# Fitting a minibinder to a Halomonas NAD-binding protein

How can one small protein satisfy greasy side chains and charged ones that lie close together? Nonpolar groups favor burial, while charges need water or a polar partner. This site on an NAD-binding protein from Halomonas, possibly a single domain of it, poses that problem to a 92-residue minibinder. All structures and binding outcomes here come from computer prediction, not measurement.

Target sequence: MAITVALSFVIAAPLNRIAHQLFDRWENSLLRFERHARHPDEQPVDLGSATILVLGMGRTGNAAYDFFTDKGLAAVGIDSDPNKINTQRHVFYGDIEDVGFWHHLDIAQITAVTLATPELESKLIATRELREAGFTGHIIAGIHFQDEAEPLHAAGVDQTYLLMTGAGIGIAEKTWECLQSPPL

Starting binder: SNDDFKIVDSDYFEFNGRPSLESTFVNEDGYTIELYLALYGGEIIPYDIGLLDPDGEDVSSEKYKDDMDLLNAIDAEDFQQAVEALREAIAQ

Backbone model:
């Protein structure tokens, strides 16, 4: 019995996190020696007039962002993948698992936050950072599995949304089709 | 059936504490379907799906109304092949 295990996802994630940790340490050291110039890699995220913050700009985040802007709401997206920064959406670089990000973020005008990152732990971290900073607006989280809802609500999320709500029904429908297609 | 997608890769991993699989399908035109399966509640379910064009851009919403329409574009045999791949990875 042969099992193929993909290691690329696991390896890439730890390396990316290590790089961010090293960057933060270098940035802090440089700040102690700077005169007046702000560090090039530590730019404050200017949310401008945005009232909606979207964390994670993958498929879910992009769709949420586009929905808000189609309704005429001002939104800003945050992602830690530099390749997600684009000119069609107002997406800024940020690592929501980095306390330095939260320290420099001014969310006074934000009324709602959409958690669109895939990992449960990143959504929990963002929720805790928001509530500890005194954010009283709405936090809505996209979830992949229904049992993510309880820990997210306990952390302070207001609502969860199951992203593939029809997935179980879809599998059942395909199974049903097979059962209804007996041999001619 | 419609697009002749063929499996080209399956990556087993843990996602949010669950055995999961990314199955990658490519058709003759270079479009890619990325299907994500997980063991949840004793069943293998899809929890995410996307369609990429040959340049790697996500075109799911341009080509399909929603994720269920995209999932339905996978032939039942191809879908079962991905489900079996996760079952085999779990049974290890």
């Amino acid at each position: 019995m042969a099992i193929t295990v993909a290691l690329s996802f696991v390896i890439a994630a730890p390396l990316n996190r290590i790089a961010h940790q090293l960057f933060d340490r270098w940035e802090n050291s440089l700040l102690r020696f700077e005169r007046h110039a702000r560090h090039p890699d530590e730019q404050p995220v200017d949310l401008g007039s945005a009232t909606i913050l979207v964390l994670g700009m993958g498929r879910t985040g992009n769709a949420a962002y586009d929905f808000f802007t189609d309704k005429g709401l001002a939104a800003v997206g945050i992602d830690s993948d530099p390749n997600k920064i684009n000119t069609q959406r107002h997406v800024f670089y940020g690592d929501i698992e980095d306390v330095g990000f939260w320290h420099h973020l001014d969310i006074a005008q934000i009324t709602a936050v959409t958690l669109a990152t895939p990992e449960l732990e990143s959504k929990l971290i963002a929720t805790r950072e928001l509530r500890e900073a005194g954010f009283t607006g709405h936090i809505i989280a996209g979830i992949h599995f229904q049992d993510e809802a309880e820990p997210l609500h306990a952390a302070g999320v207001d609502q969860t949304y199951l992203l593939m709500t029809g997935a179980g029904i879809g599998i059942a429908e395909k199974t049903w089709e097979c059962l209804q297609s007996p041999p001619l | 059936s419609n697009d002749d997608f063929k499996i080209v890769d399956s990556d087993y991993f843990e996602f949010n504490g669950r055995p999961s699989l990314e199955s990658t399908f490519v058709n003759e035109d270079g479009y890619t379907i990325e299907l994500y399966l997980a063991l949840y509640g004793g069943e293998i379910i899809p929890y995410d799906i996307g369609l990429l064009d040959p340049d790697g851009e996500d075109v799911s919403s341009e080509k399909y109304k929603d994720d269920m329409d995209l999932l339905n574009a996978i032939d039942a045999e191809d879908f079962q092949q991905a489900v079996e791949a996760l079952r085999e990875a779990i049974a290890q």

Every substitution is in the binder, and each mutant is built on and compared with the best design so far.

## The loops and the first helix

Asn16 hydrogen-bonds to the backbone of target Leu120, Ile44 grazes target Ile171, and Asp58 forms a salt bridge with target Arg59. What do p.Asn16Lys, p.Ile44Val and p.Asp58Gly do together? The mutant ranks far lower and has no reliable pose. Glycine cannot keep the salt bridge, which may contribute.

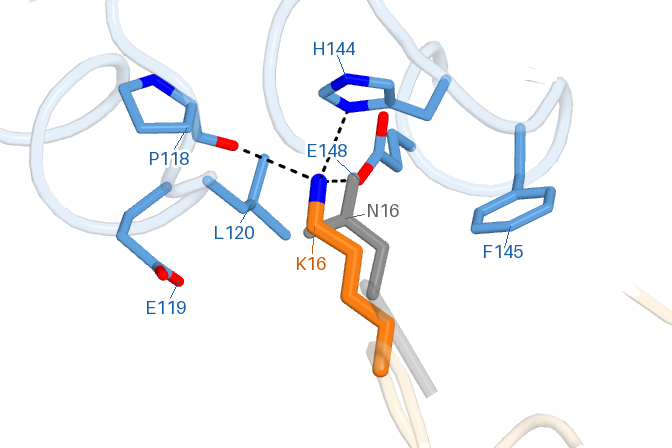
The p.Asn16Lys site near target Leu120 and Phe145, with the old side chain gray, the new one orange and target residues blue. Throughout, dashed lines are the polar contacts of just the one model drawn; the discussion ignores those that don't recur across predictions.

Ser61 has no steady contact, while Asp67 pairs with target Arg59 and rests on target Met164. How do p.Ser61Phe and p.Asp67Arg fare? They bring a large predicted loss. With no dependable pose, the cause is unclear.

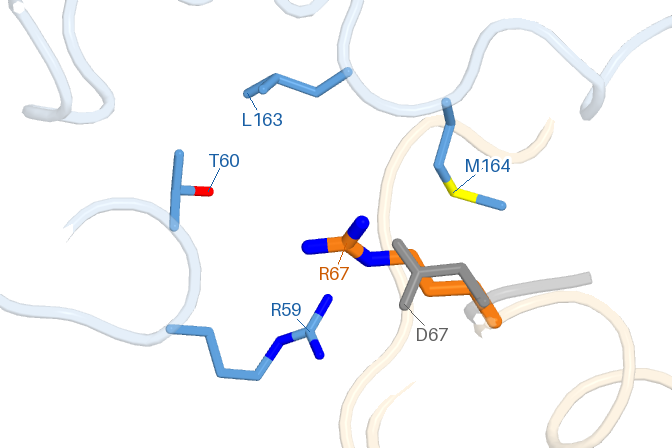
The p.Asp67Arg variant laid onto the earlier pose, near target Arg59 and Met164.

What if p.Asp67Arg comes instead with p.Glu22Lys, at a position lacking steady contact? Computed binding goes up, and both are carried forward. The pose shifts, and Arg67 lies against target Arg59 and Met164 and hydrogen-bonds to target Thr60. Its reach may offset the lost salt bridge, though Lys22, still without contact, could matter too.

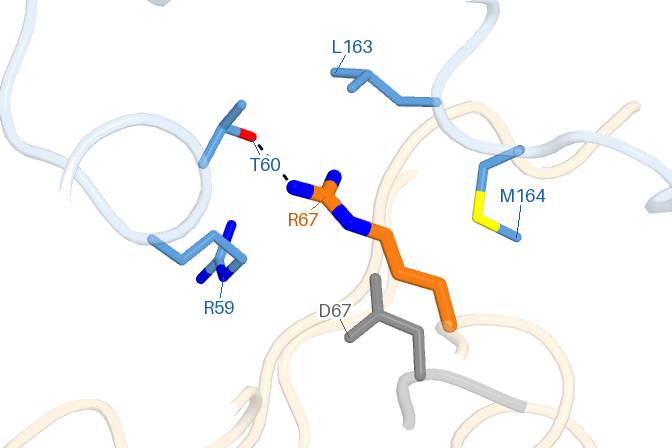
The p.Asp67Arg site with target Arg59, Thr60 and Met164.

Asn16 now only brushes the region around target Leu120, Asp48 meets target Arg59 and His144, and Leu71 makes a backbone hydrogen bond to target Lys174. What follows from p.Asn16Ser, p.Asp48Asn and p.Leu71Phe? The set is predicted to be very harmful, leaving no credible pose. Neutralizing Asp48 removes a salt bridge, one plausible cause.

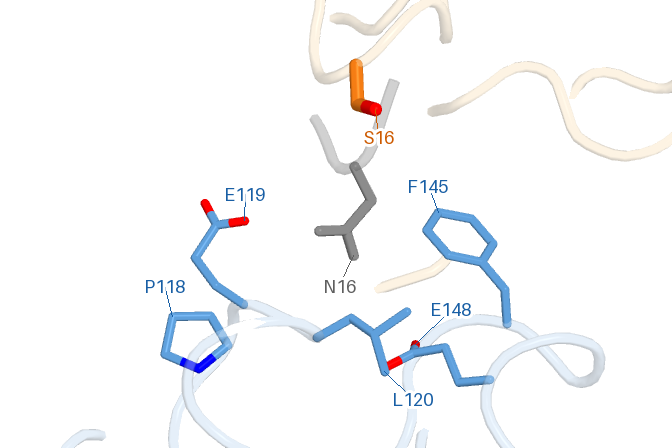
The p.Asn16Ser variant laid onto the earlier pose, near target Leu120 and Phe145.

Ser60 skims target Arg59, Ser61 skims target Ala63, and Asp66 has no steady partner. What about p.Ser60Thr, p.Ser61Phe and p.Asp66Ser? This mutant ranks far higher and becomes the best design so far. Phe61 covers target Arg59 and Ala63, plausibly burying more surface, although binder Glu34 loses a salt bridge to that arginine. Phe61 and Arg67 fared badly together earlier, so their neighbors appear to matter.

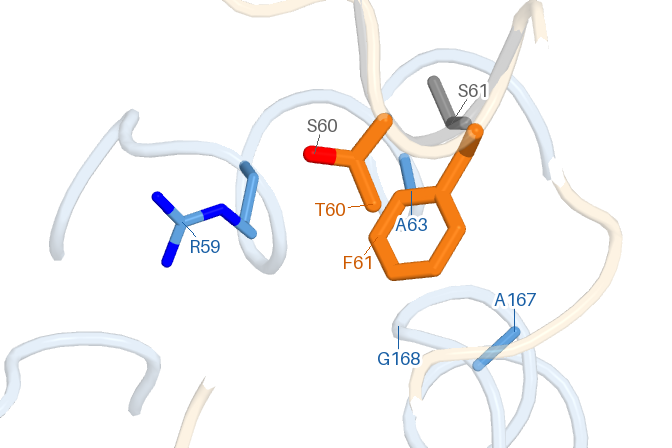
The p.Ser61Phe and p.Ser60Thr sites near target Arg59 and Ala63, with the old binder laid onto the new pose.

## The sheet and its adjoining loop

Asp48 bridges to target Arg59, whereas Ala89 and Gln92 lack steady contacts. How does the binder respond to p.Asp48Glu, p.Ala89Thr and p.Gln92Arg? Computed binding drops sharply, and no pose is trustworthy. Glutamate keeps the charge but may be too long here.

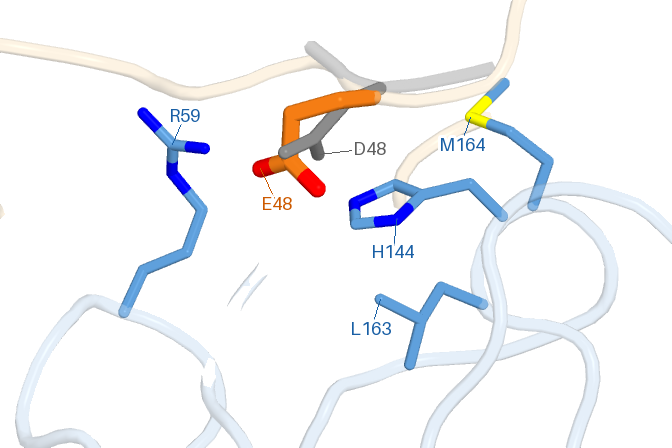
The p.Asp48Glu variant laid onto the earlier pose, near target Arg59 and His144.

Asn16 again bonds to the backbone of target Leu120, while Glu57 and Gln80 have no steady partners. What comes of p.Asn16Gln, p.Glu57Arg and p.Gln80Glu? The result is a predicted gain, and all three stay. Gln16 keeps the bond and also leans on the leucine, perhaps through its extra length. The pose shifts, adding a backbone hydrogen bond from binder Lys65 to target Gly168 and bringing binder Met68 against target Met164.

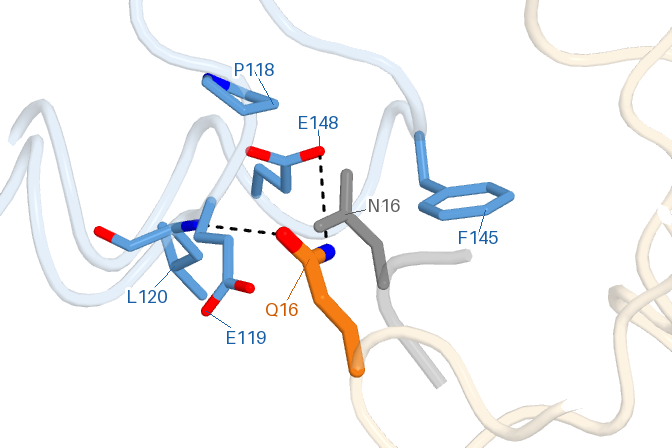
The p.Asn16Gln site with target Pro118, Glu119 and Leu120.

Arg18 lies on target Phe145 and pairs with target Asp147, and Pro19 makes no steady contact. What is the effect of p.Arg18Tyr and p.Pro19Ile? They are predicted to weaken binding greatly, with no convincing pose. Tyrosine cannot replace the ion pair, and losing proline may also alter the strand.

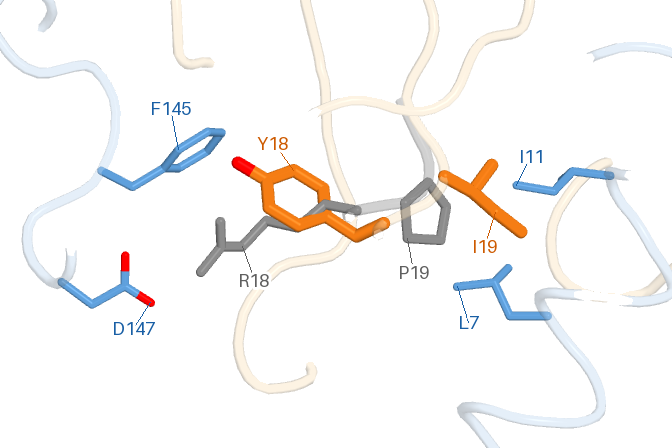
The p.Arg18Tyr and p.Pro19Ile variant laid onto the earlier pose, near target Phe145 and Asp147.

## The surface around target Arg59 and Met164

Arg67 touches target Arg59, despite their like charges, as well as target Thr60, Leu163 and Met164. What happens with p.Arg67Ala plus p.Pro19Leu, at the noncontacting proline? The design ranks far lower. Ala67 reaches only the methionine, and the shifted pose loses the hydrogen bonds to target Leu120 and Gly168. Relieving repulsion may not repay the lost packing.

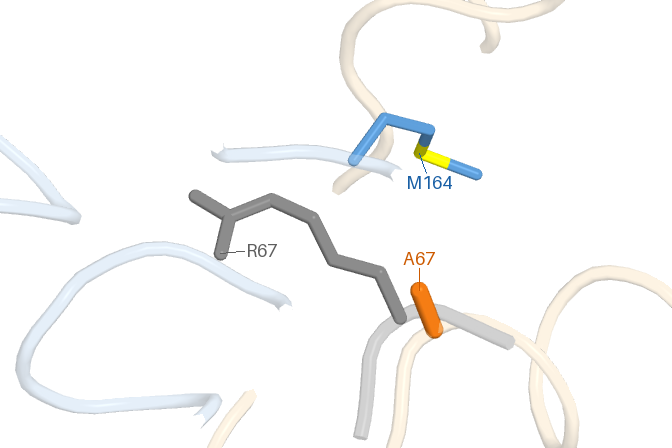
The p.Arg67Ala site near target Met164, with the old binder laid onto the new pose.

Phe61 rests on target Arg59, Ala63 and Gly168, and Glu14 has no steady contact. How do p.Glu14Asp, p.Phe61Ser and p.Arg67Asp compare? A large predicted loss follows. Asp67 regains its salt bridge, but Ser61 loses contact and the backbone bond to target Gly168 disappears, suggesting that charge pairing cannot replace the coverage.

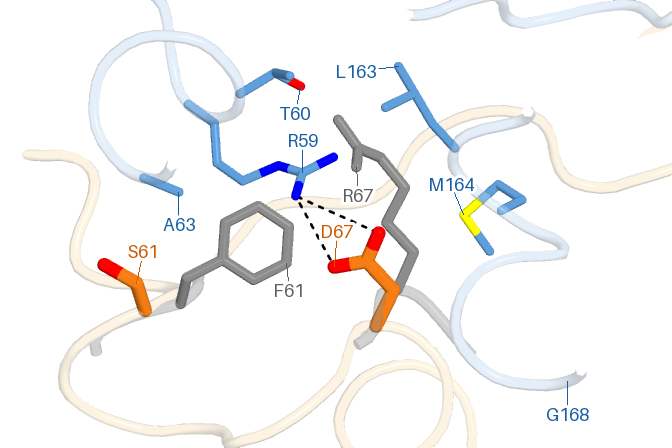
The p.Arg67Asp and p.Phe61Ser sites with target Arg59, Ala63 and Met164.

Tyr12 grazes target Ile18, Phe13 has no steady partner, and Lys65 bonds to target Gly168 through its backbone. Where do p.Tyr12Lys, p.Phe13Tyr and p.Lys65Glu lead? Computed binding falls steeply, without a reliable pose. The contacts do not explain this, since glutamate could make the same backbone bond.

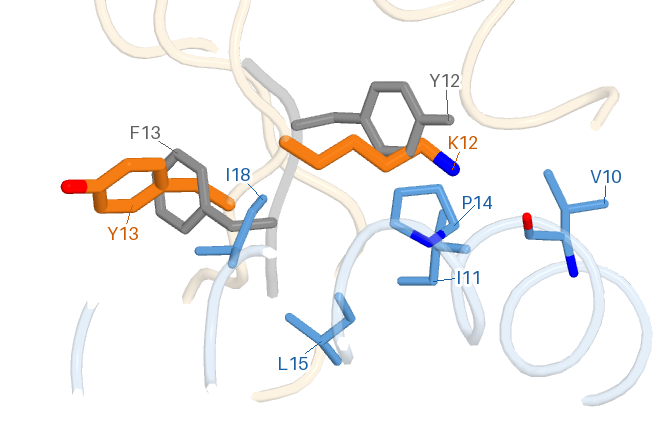
The p.Phe13Tyr and p.Tyr12Lys variant laid onto the earlier pose, near target Leu15 and Ile18.

Ile49 and Met68 both press on target Met164, while Ile90 has no steady contact. What do p.Ile49Leu, p.Met68Asp and p.Ile90Val bring? The mutant ranks much lower and adopts a different pose, with neither Leu49 nor Asp68 in steady contact. Aspartate probably suits the nonpolar methionine poorly.

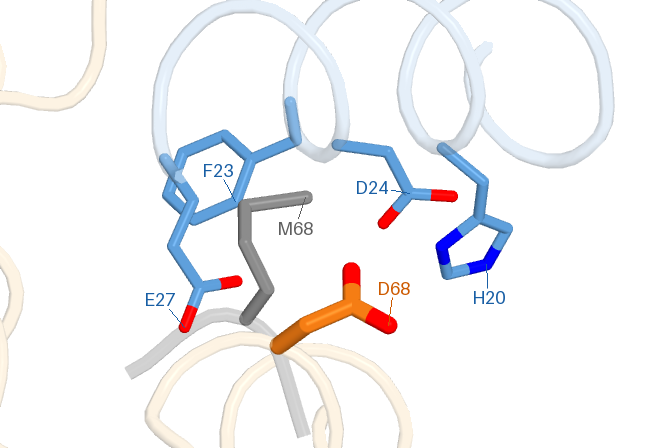
The p.Met68Asp site near target His20, Phe23 and Asp24, with the old binder laid onto the new pose.

Phe61 and Arg67 both lie against target Arg59. How do p.Phe61Leu and p.Arg67Asn perform? The pair is predicted to be very harmful. Leu61 keeps only target Ala63, Asn67 keeps only target Met164, and the bonds to target Leu120 and Gly168 vanish. These smaller side chains seem unable to span the surface.

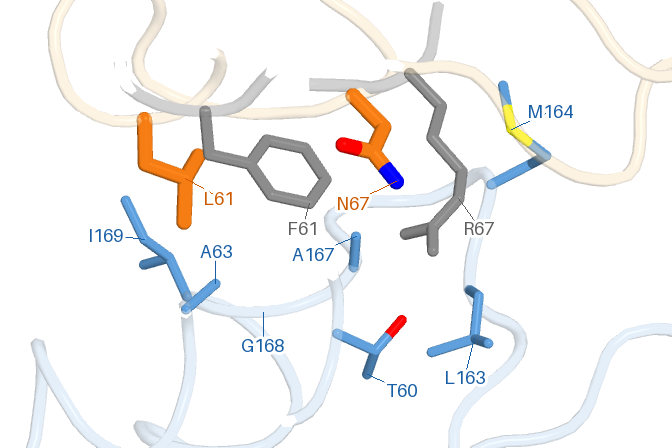
The p.Arg67Asn and p.Phe61Leu sites with target Ala63, Leu163 and Met164.

Gln16 holds target Leu120, and Pro46 sits on target Met164. What results from p.Gln16Asn with p.Pro46Arg? The predicted loss is large, and no dependable pose emerges. Earlier designs accommodate Asn16, so suspicion falls more on exchanging a compact, nonpolar proline for a long cation.

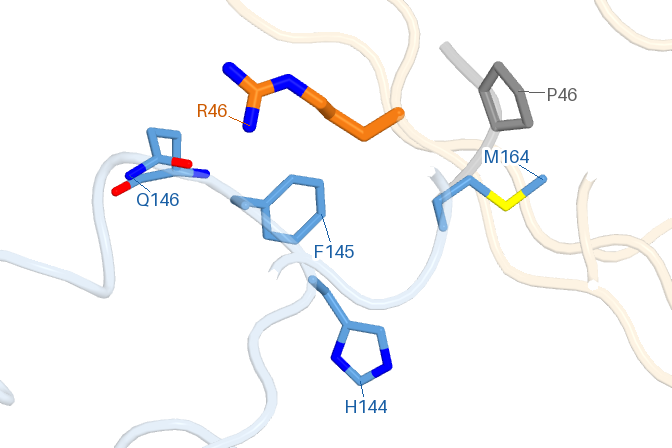
The p.Pro46Arg variant laid onto the earlier pose, near target Phe145 and Met164.

What about p.Phe61Glu and p.Arg67Gln, again flanking target Arg59, with p.Ala91Val at a noncontacting position? Computed binding goes far down. Glu61 touches only target Ala63, forming no salt bridge, and Gln67 makes just glancing contacts. The bonds to target Leu120 and Gly168 go too, possibly because looser packing lets the binder slide.

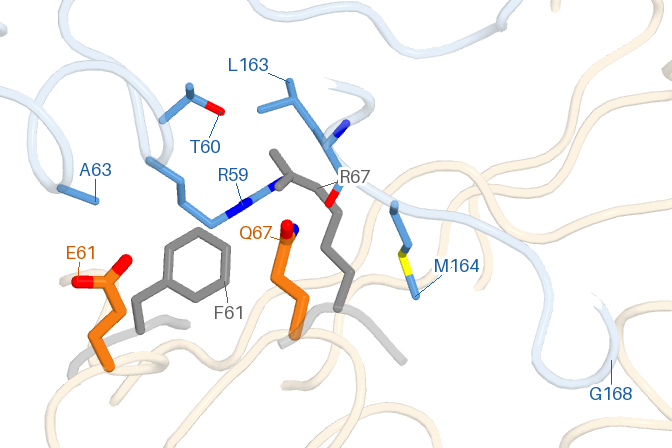
The p.Arg67Gln and p.Phe61Glu sites with target Arg59, Ala63 and Met164.

Does adding p.Gln16Asn, beside target Leu120, change how p.Phe61Leu and p.Arg67Asn fare? This mutant also ranks far below the best design so far. Asn16 keeps the bond to the leucine's backbone, but Leu61 and Asn67 again cover little, so that bond appears insufficient to compensate.

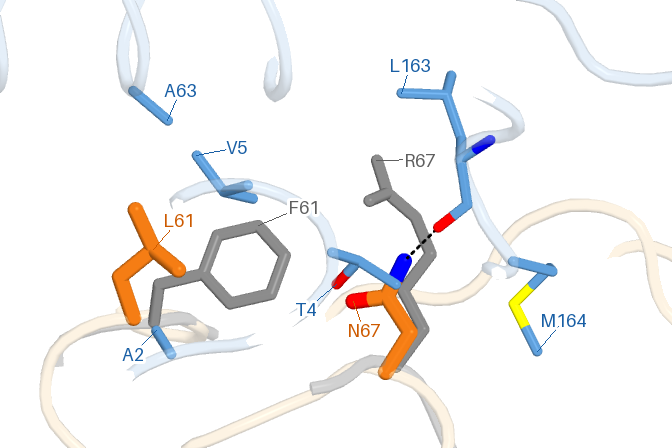
The p.Arg67Asn and p.Phe61Leu sites near target Ala63 and Met164, with the old binder laid onto the new pose.

## The aromatic patch and the interface rim

Arg18 and Ala38 both meet target Phe145, and Tyr12 grazes target Ile18. What do p.Tyr12His, p.Arg18Ala and p.Ala38Ile do? They are predicted to weaken binding severely, leaving no credible pose. Ala18 cannot pair with target Asp147, and isoleucine may crowd the ring.

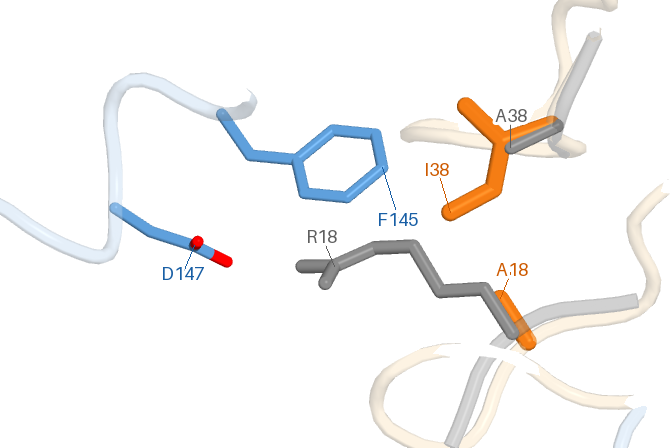
The p.Arg18Ala and p.Ala38Ile variant laid onto the earlier pose, near target Phe145 and Asp147.

Lys65 bonds to target Gly168, and Leu71 touches target Met164. How do p.Lys65Arg and p.Leu71Arg fare? They are predicted to be harmless but no real help, and are not kept. Both contacts persist, probably because one uses only backbone and arginine's hydrocarbon stem can supply the other.

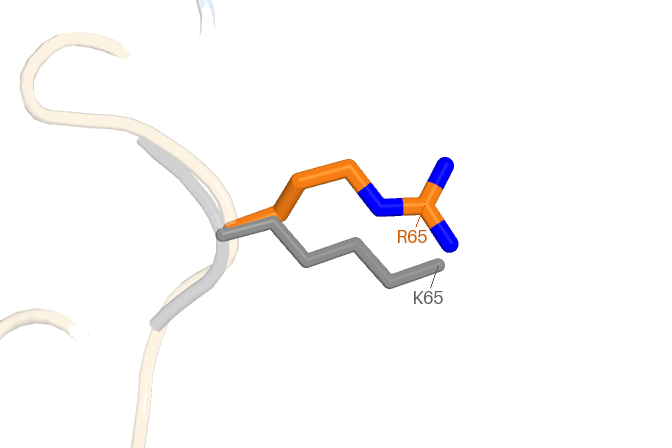
The p.Lys65Arg site, with no target residue close enough to be drawn.

## What the target wants

The best design overall carries p.Asn16Gln, p.Glu22Lys, p.Glu57Arg, p.Ser60Thr, p.Ser61Phe, p.Asp66Ser, p.Asp67Arg and p.Gln80Glu. It ranks far above the start, with a confidently predicted interface.

Final binder: SNDDFKIVDSDYFEFQGRPSLKSTFVNEDGYTIELYLALYGGEIIPYDIGLLDPDGRDVTFEKYKSRMDLLNAIDAEDFEQAVEALREAIAQ

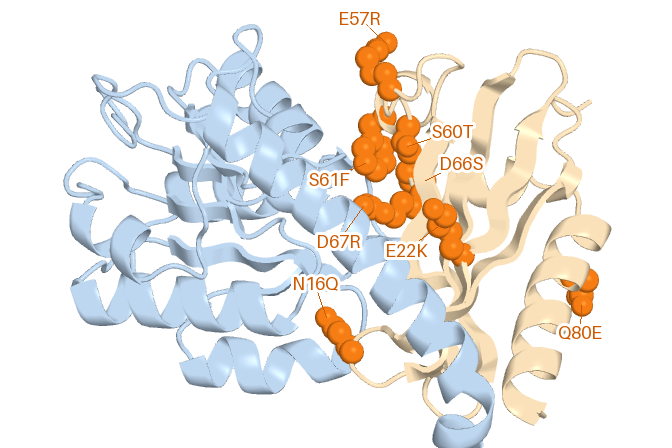
The final complex, with the target pale blue, the binder pale orange and side chains that differ from the start as orange spheres.

Because substitutions come in groups, each position's role is an inference. The predictions favor enclosing target Phe145 with binder Phe15, Tyr40, Ile45, Tyr47 and a small Ala38, while Arg18 pairs with target Asp147. Target Met164 suits nonpolar packing from binder Pro46, Ile49 and Met68, with more freedom at position 71.

Around target Arg59, they favor short acids at binder positions 48 and 58, threonine at 60, an aromatic ring at 61 and a long arginine at 67. Binder Gln16 and the backbone at position 65 add hydrogen bonds to target Leu120 and Gly168.

The predictions argue against shrinking binder residues 61 and 67, charging 46 or 68, and disturbing the salt bridges from 18, 48 and 58.